Designing a Nanobody Against an HPr Family Protein

The target is an HPr family phosphocarrier protein from Bacillaceae. All complexes described here are computer models, and all binding outcomes are predictions drawn from them.

Target sequence: MILSQIIVNIPRGLQARNTCRLYVIASSFECNIHIIYKGITCEMDLMDIMNLNVLERDELTLVANGKDEKDAISTLKKFLSEGKFSFNNN

Starting nanobody: QVQLVESGGGLVQAGGSLRLSCAASGRTDDLHAVGWFRQAQGKEREFVATINLFSGRTYYTNSVKGRFTISRDDATNTVYLQMNSLKPEDTAIYYCAAQDPSSVTPLKSPSLAAYWGQGTQVTVSS

This is the structural model for those sequences.
Amino acid sequence: MILSQIIVNIPRGLQARNTCRLYVIASSFECNIHIIYKGITCEMDLMDIMNLNVLERDELTLVANGKDEKDAISTLKKFLSEGKFSFNNN
Amino acid sequence: QVQLVESGGGLVQAGGSLRLSCAASGRTDDLHAVGWFRQAQGKEREFVATINLFSGRTYYTNSVKGRFTISRDDATNTVYLQMNSLKPEDTAIYYCAAQDPSSVTPLKSPSLAAYWGQGTQVTVSS
């Protein structure tokens, strides 16, 4: 199990499009992933994450538990902190 | 949008090898998966191999397992299909396909592809 505290540094935070991207990235991994934000534990569910209303420069904790937990945290951190996505050309 | 350009097809003798390339350009940041499909004359387009662009997980149709390897190069936005031990039954037009984030289901069906290349011919002679 890995806990990673991350400052969200993507434009407009986790609004609808960025939440969809987060959900798709997380779904690519086999490990269990959830978010802790302002004391609220949130499973990797599209509507629940949108309802957190995470803003740019907010802090959250990612929790990953499973065989690919290291790769999941690394990939999700790149997305949330650096704005990097699949091929990362744009 | 996204453009996919296949290359590397050609004529090869049975037992030989070819490497197909699929170069992706345009809005590639939303791509979820890239895969290869093939269509032999008189048959429907069928799944060959796919790679998830986030986890790197790969999927293969049974008839190519152990002979074909799908891989990626993020620096060039290119996905490869290394085809070894080729058989006449592998003769087909090979298409590159890409999946956007509208579905989390692995790209193993033509109906799941959002983008298609124009195809490259692979002919395996005996």

Numbering runs sequentially along each chain and follows no antibody scheme. The nanobody's CDR1 lies against a target loop spanning Phe85 to Phe87 and forms a salt bridge with Arg21 on a target helix. CDR2 reaches from that loop to the target's Ile25, Ser28, Phe29 and Glu30, while CDR3 rests on the helix at Val24 and Ser27. Every swap below is made in the binder, starting from the running best.

1. The first variant puts leucine in place of Ser55 in CDR2. The serine hydrogen-bonds to the backbone of target Ser28 and lies against that residue and Phe29. The result is a predicted loss, with no reliable pose. Leucine lacks the hydroxyl and may be too bulky here.

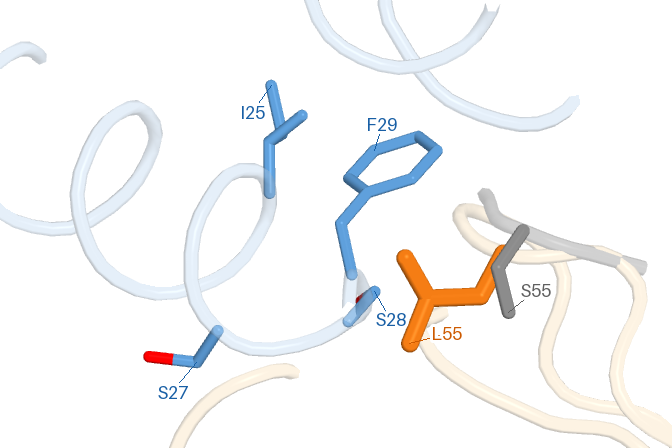
Leucine in place of Ser55, overlaid on the earlier design's pose near target Ile25, Ser27, Ser28 and Phe29, with the old side chain gray, the new one orange and target residues blue. The close-ups each come from a single predicted structure, whose polar contacts are dashed; a bond that most other predictions lack is treated as absent in the text.

2. Next comes isoleucine in place of Leu31, a CDR1 residue that touches target Phe87 and makes a backbone hydrogen bond to Ser86. This variant ranks higher and becomes the running best. Isoleucine keeps the Phe87 contact without the hydrogen bond, and binder Asp29 gains a salt bridge to target Arg17. The benefit may come from a shift in the loop.

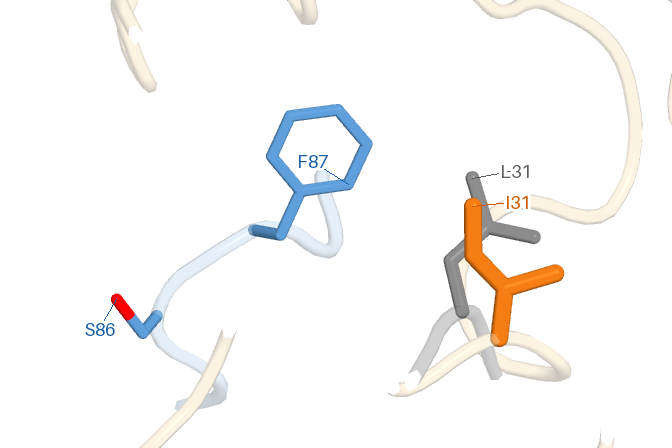
Isoleucine in place of Leu31, with target Ser86 and Phe87.

3. In CDR3, Val104 nestles against the target's Tyr23, Val24 and Ser27. Tyrosine in place of Val104 is predicted to diminish binding. The model finds no convincing placement, perhaps because the ring is too large for this patch of helix.

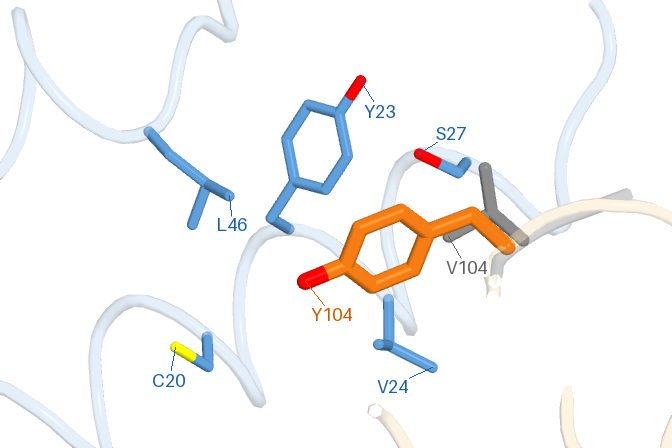
Tyrosine in place of Val104, with target Cys20, Tyr23, Val24, Ser27 and Leu46.

4. Threonine in place of Asn52 alters a CDR2 residue that touches and hydrogen-bonds to target Ser28. The calculation strongly disfavors it, and the pose becomes uncertain. The shorter, branched side chain may miss Ser28 or disturb the loop's shape.

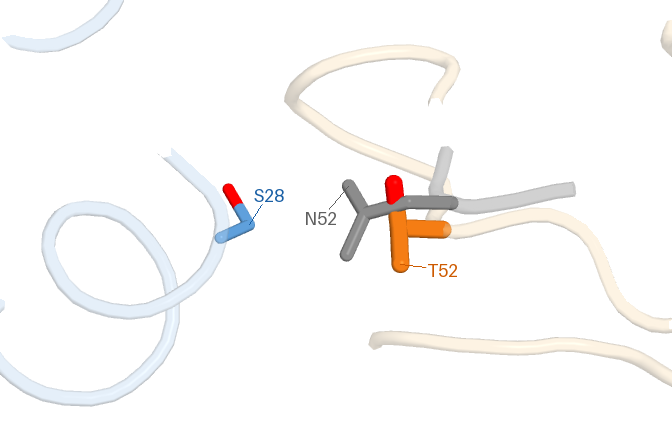
Threonine in place of Asn52, with target Ser28.

5. This variant has asparagine in place of His32, which rests on target Val24 from CDR1. It is a predicted gain and is carried forward. Asparagine still touches Val24, and binder Leu53, Phe54 and Pro101 pick up contacts with target Ser86, Ser28 and Phe85, respectively. Binder Asp29 loses its bridge to Arg17, and Phe54 leaves target Thr75. A smaller side chain plausibly lets the neighboring loops resettle.

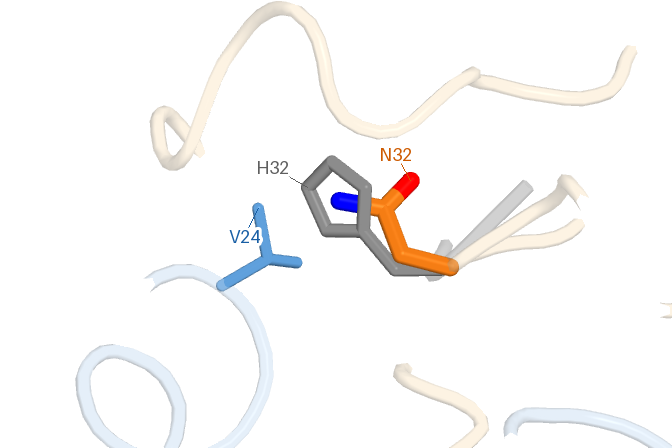
Asparagine in place of His32, with target Val24.

6. Threonine in place of Val104 puts a hydroxyl where a methyl group was, in the residue facing target Tyr23, Val24 and Ser27. The predicted loss is large, and no dependable pose emerges. Since the two side chains are similar in shape, polarity is the likely problem.

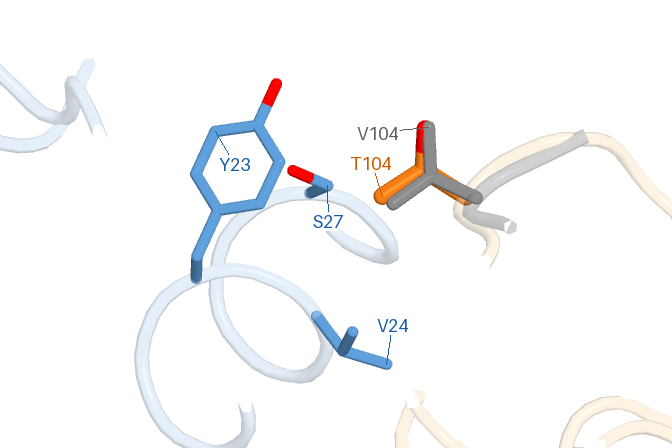
Threonine in place of Val104, overlaid on the earlier design's pose near target Tyr23, Val24 and Ser27.

7. Tyrosine in place of Val104 is now tested in the design carrying Asn32, where valine contacts the same three helix residues. The variant ranks far lower, again without a trustworthy pose. The change in CDR1 apparently makes no room for a ring here.

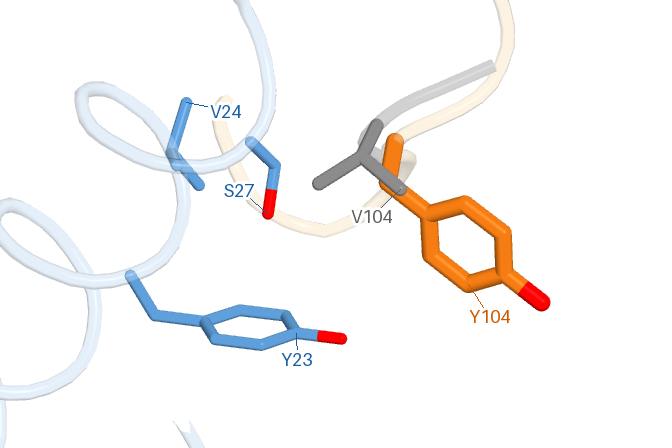
Tyrosine in place of Val104, overlaid on the earlier design's pose near target Tyr23, Val24 and Ser27.

8. Another CDR3 swap sets leucine in place of Pro101, which touches target Val24 and Phe85. It is predicted to boost binding and joins the running best. Leucine keeps both contacts, and the binder's framework Val34 now meets target Phe87, while Leu53 and Phe54 lose their contacts with target Ser86 and Ser28, respectively. A longer nonpolar side chain may cover this hydrophobic patch better, or removing proline may free the loop.

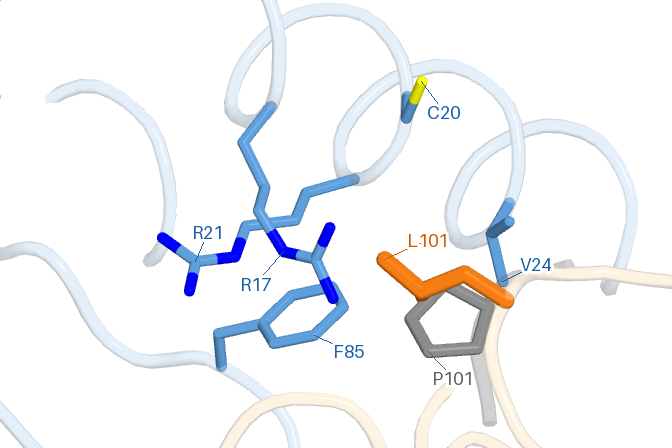
Leucine in place of Pro101, with target Arg17, Cys20, Arg21, Val24 and Phe85.

9. With Leu101 present, threonine in place of Val104 is tried again, the valine still lying on target Tyr23, Val24 and Ser27. The calculation disfavors it. This time all three contacts survive, which suggests that threonine fits but its hydroxyl is costly to bury against a largely nonpolar surface.

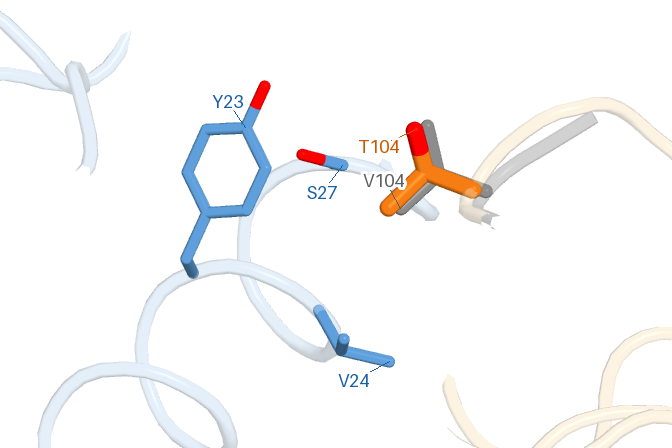
Threonine in place of Val104, with target Tyr23, Val24 and Ser27.

10. Leucine in place of Ile31 restores the original residue. By now, isoleucine's only contact is a backbone hydrogen bond to target Ser86. The ranking is essentially unchanged, so Ile31 stays. Leucine keeps that bond and adds a contact with Phe87. Isoleucine's earlier advantage seems to depend on its surroundings.

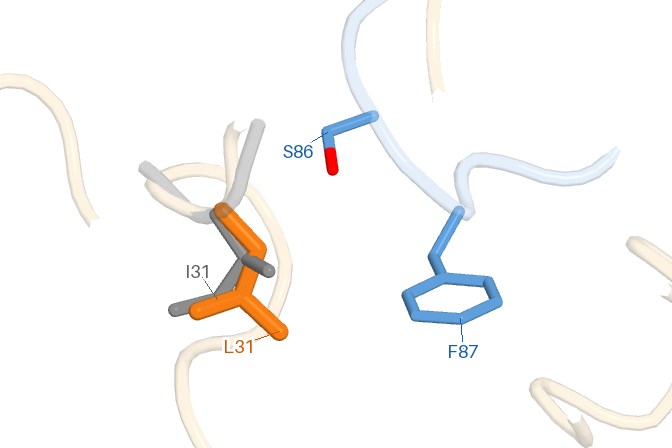
Leucine in place of Ile31, with target Ser86 and Phe87.

11. The binder's Thr28, in CDR1, touches target Phe87 and makes a backbone hydrogen bond to Ser86. Proline in place of Thr28 ranks lower. It contacts target Phe87 and Asn88, but binder positions 28 and 31 both lose their bonds to Ser86, and Val34 leaves Phe87. Proline has no backbone NH and restricts the chain, either of which could upset this pairing of loops.

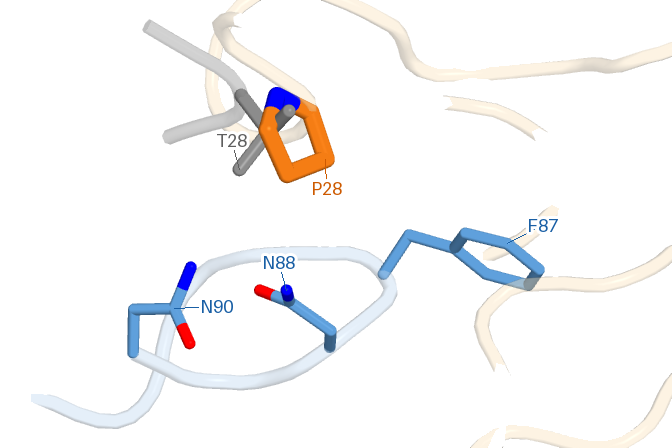
Proline in place of Thr28, with target Phe87, Asn88 and Asn90.

12. Threonine in place of Ser55 adds a methyl group to the residue that touches target Ser28 and Phe29 and hydrogen-bonds to the Ser28 backbone. A large predicted loss follows. Threonine keeps the packing but loses the bond. Binder Asn52 regains a hydrogen bond to Ser28, while Val104 slips off target Tyr23. Together with the leucine result, this suggests a tight site needing a small, precisely aimed hydroxyl.

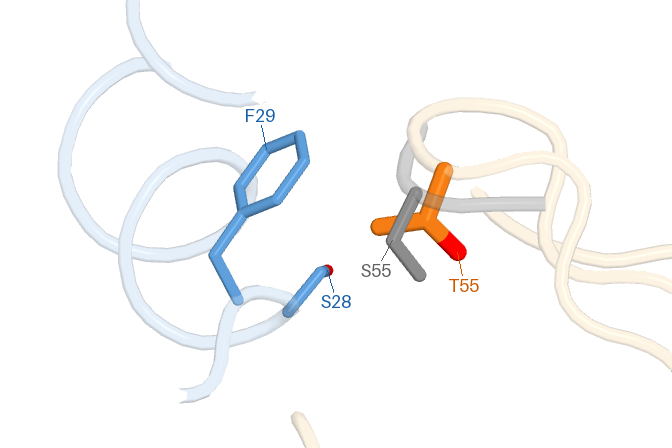
Threonine in place of Ser55, with target Ser28 and Phe29.

13. Arg57 in CDR2 lies against target Glu30 and forms a salt bridge with it. With lysine in place of Arg57, predicted binding is about the same, and arginine is retained. Lysine preserves the bridge, so the positive charge probably matters more than its shape.

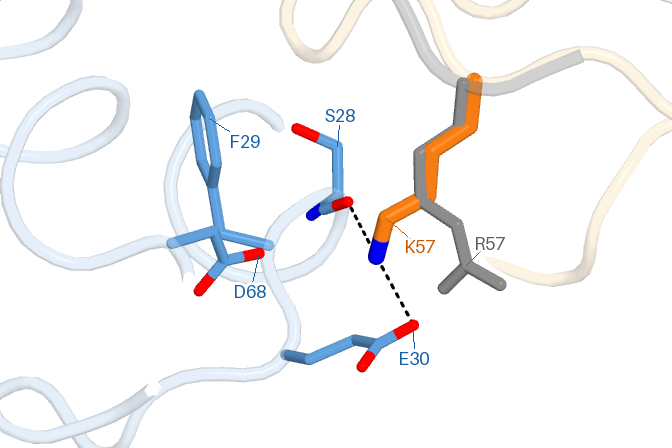
Lysine in place of Arg57, with target Ser28, Phe29, Glu30 and Asp68.

14. Valine in place of Phe54 removes a CDR2 ring that spans target Val24, Ile25, Phe85 and Ser86. This is predicted to diminish binding sharply, and the model cannot settle on a pose. Valine is probably too small to fill the space between helix and loop.

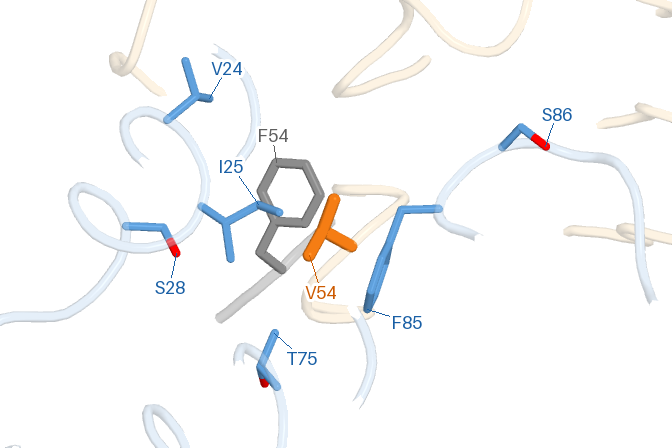
Valine in place of Phe54, with target Val24, Ile25, Ser28, Thr75, Phe85 and Ser86.

15. Glutamate in place of Asp29 lengthens a CDR1 side chain that forms a salt bridge with target Arg21. The swap is disfavored by the calculation. Glutamate only grazes target Arg21, Phe85 and Asn88. Binder Thr28 and Ile31 lose their bonds to Ser86, and Val34 loses Phe87. The charge is unchanged, so the extra length likely displaces the loop.

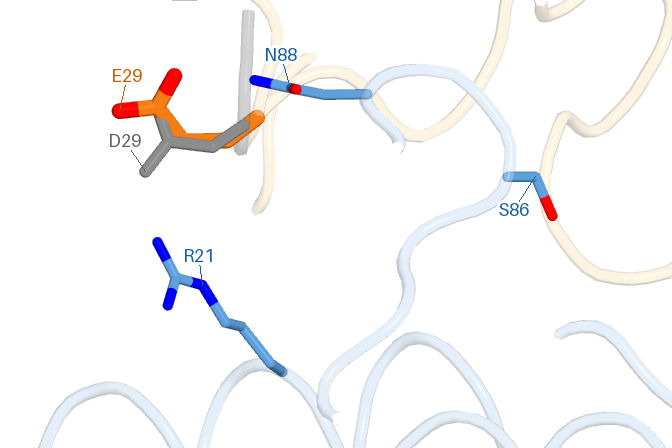
Glutamate in place of Asp29, with target Arg21, Ser86 and Asn88.

16. Serine in place of Asp30 takes a charge out of CDR1, where the aspartate bridges target Arg17 and Arg21. The variant ranks lower. Serine makes no lasting contact, binder Thr28 loses its bond to Ser86, and Asn32 and Phe54 leave target Val24. New contacts from binder Phe54 to target Thr75 and from binder Asn77 to the Asn88 backbone do not compensate. The acid probably anchors CDR1 on the arginine pair.

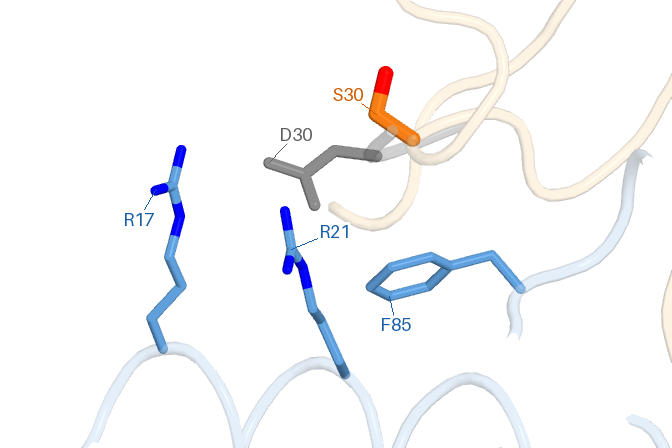
Serine in place of Asp30, with target Arg17, Arg21 and Phe85.

The best design overall is variant 8, which carries Ile31, Asn32 and Leu101. It ranks far higher than the starting nanobody, and its predicted interface is moderately confident.

Final sequence: QVQLVESGGGLVQAGGSLRLSCAASGRTDDINAVGWFRQAQGKEREFVATINLFSGRTYYTNSVKGRFTISRDDATNTVYLQMNSLKPEDTAIYYCAAQDLSSVTPLKSPSLAAYWGQGTQVTVSS

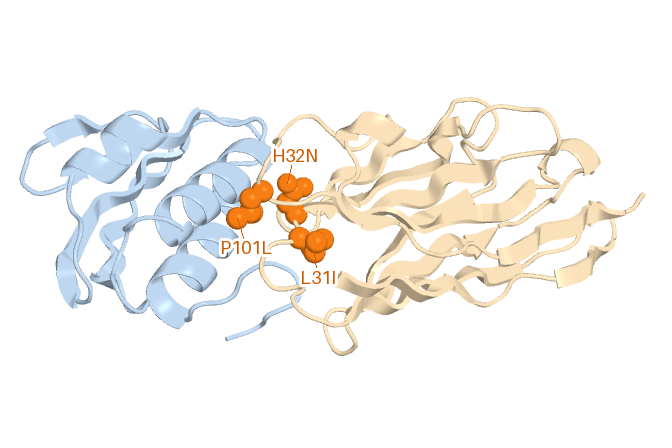
The whole final complex, with the target pale blue, the binder pale orange and side chains that differ from the start shown as orange spheres.

For this target, the predictions favor well-fitted nonpolar side chains around its Val24 and Phe85: a large ring at binder position 54, leucine at 101 and a compact valine at 104. Asparagine is preferred to histidine at binder position 32, and either isoleucine or leucine serves at 31 in the final setting. The target's Phe87 is surrounded by CDR1, Leu53 and framework residues, while its Ser86 takes backbone hydrogen bonds from binder Thr28 and Ile31.

Among the polar contacts, the predictions favor aspartates at binder positions 29 and 30 facing the target's arginines, arginine or lysine at 57 facing target Glu30, and serine at 55 against the backbone of target Ser28. They also favor asparagine over threonine at 52, although it makes no direct contact in the final model. The binder swaps they advise against are added bulk at 55, a ring or hydroxyl at 104, a small residue at 54, proline at 28, a longer acid at 29 and loss of the charge at 30.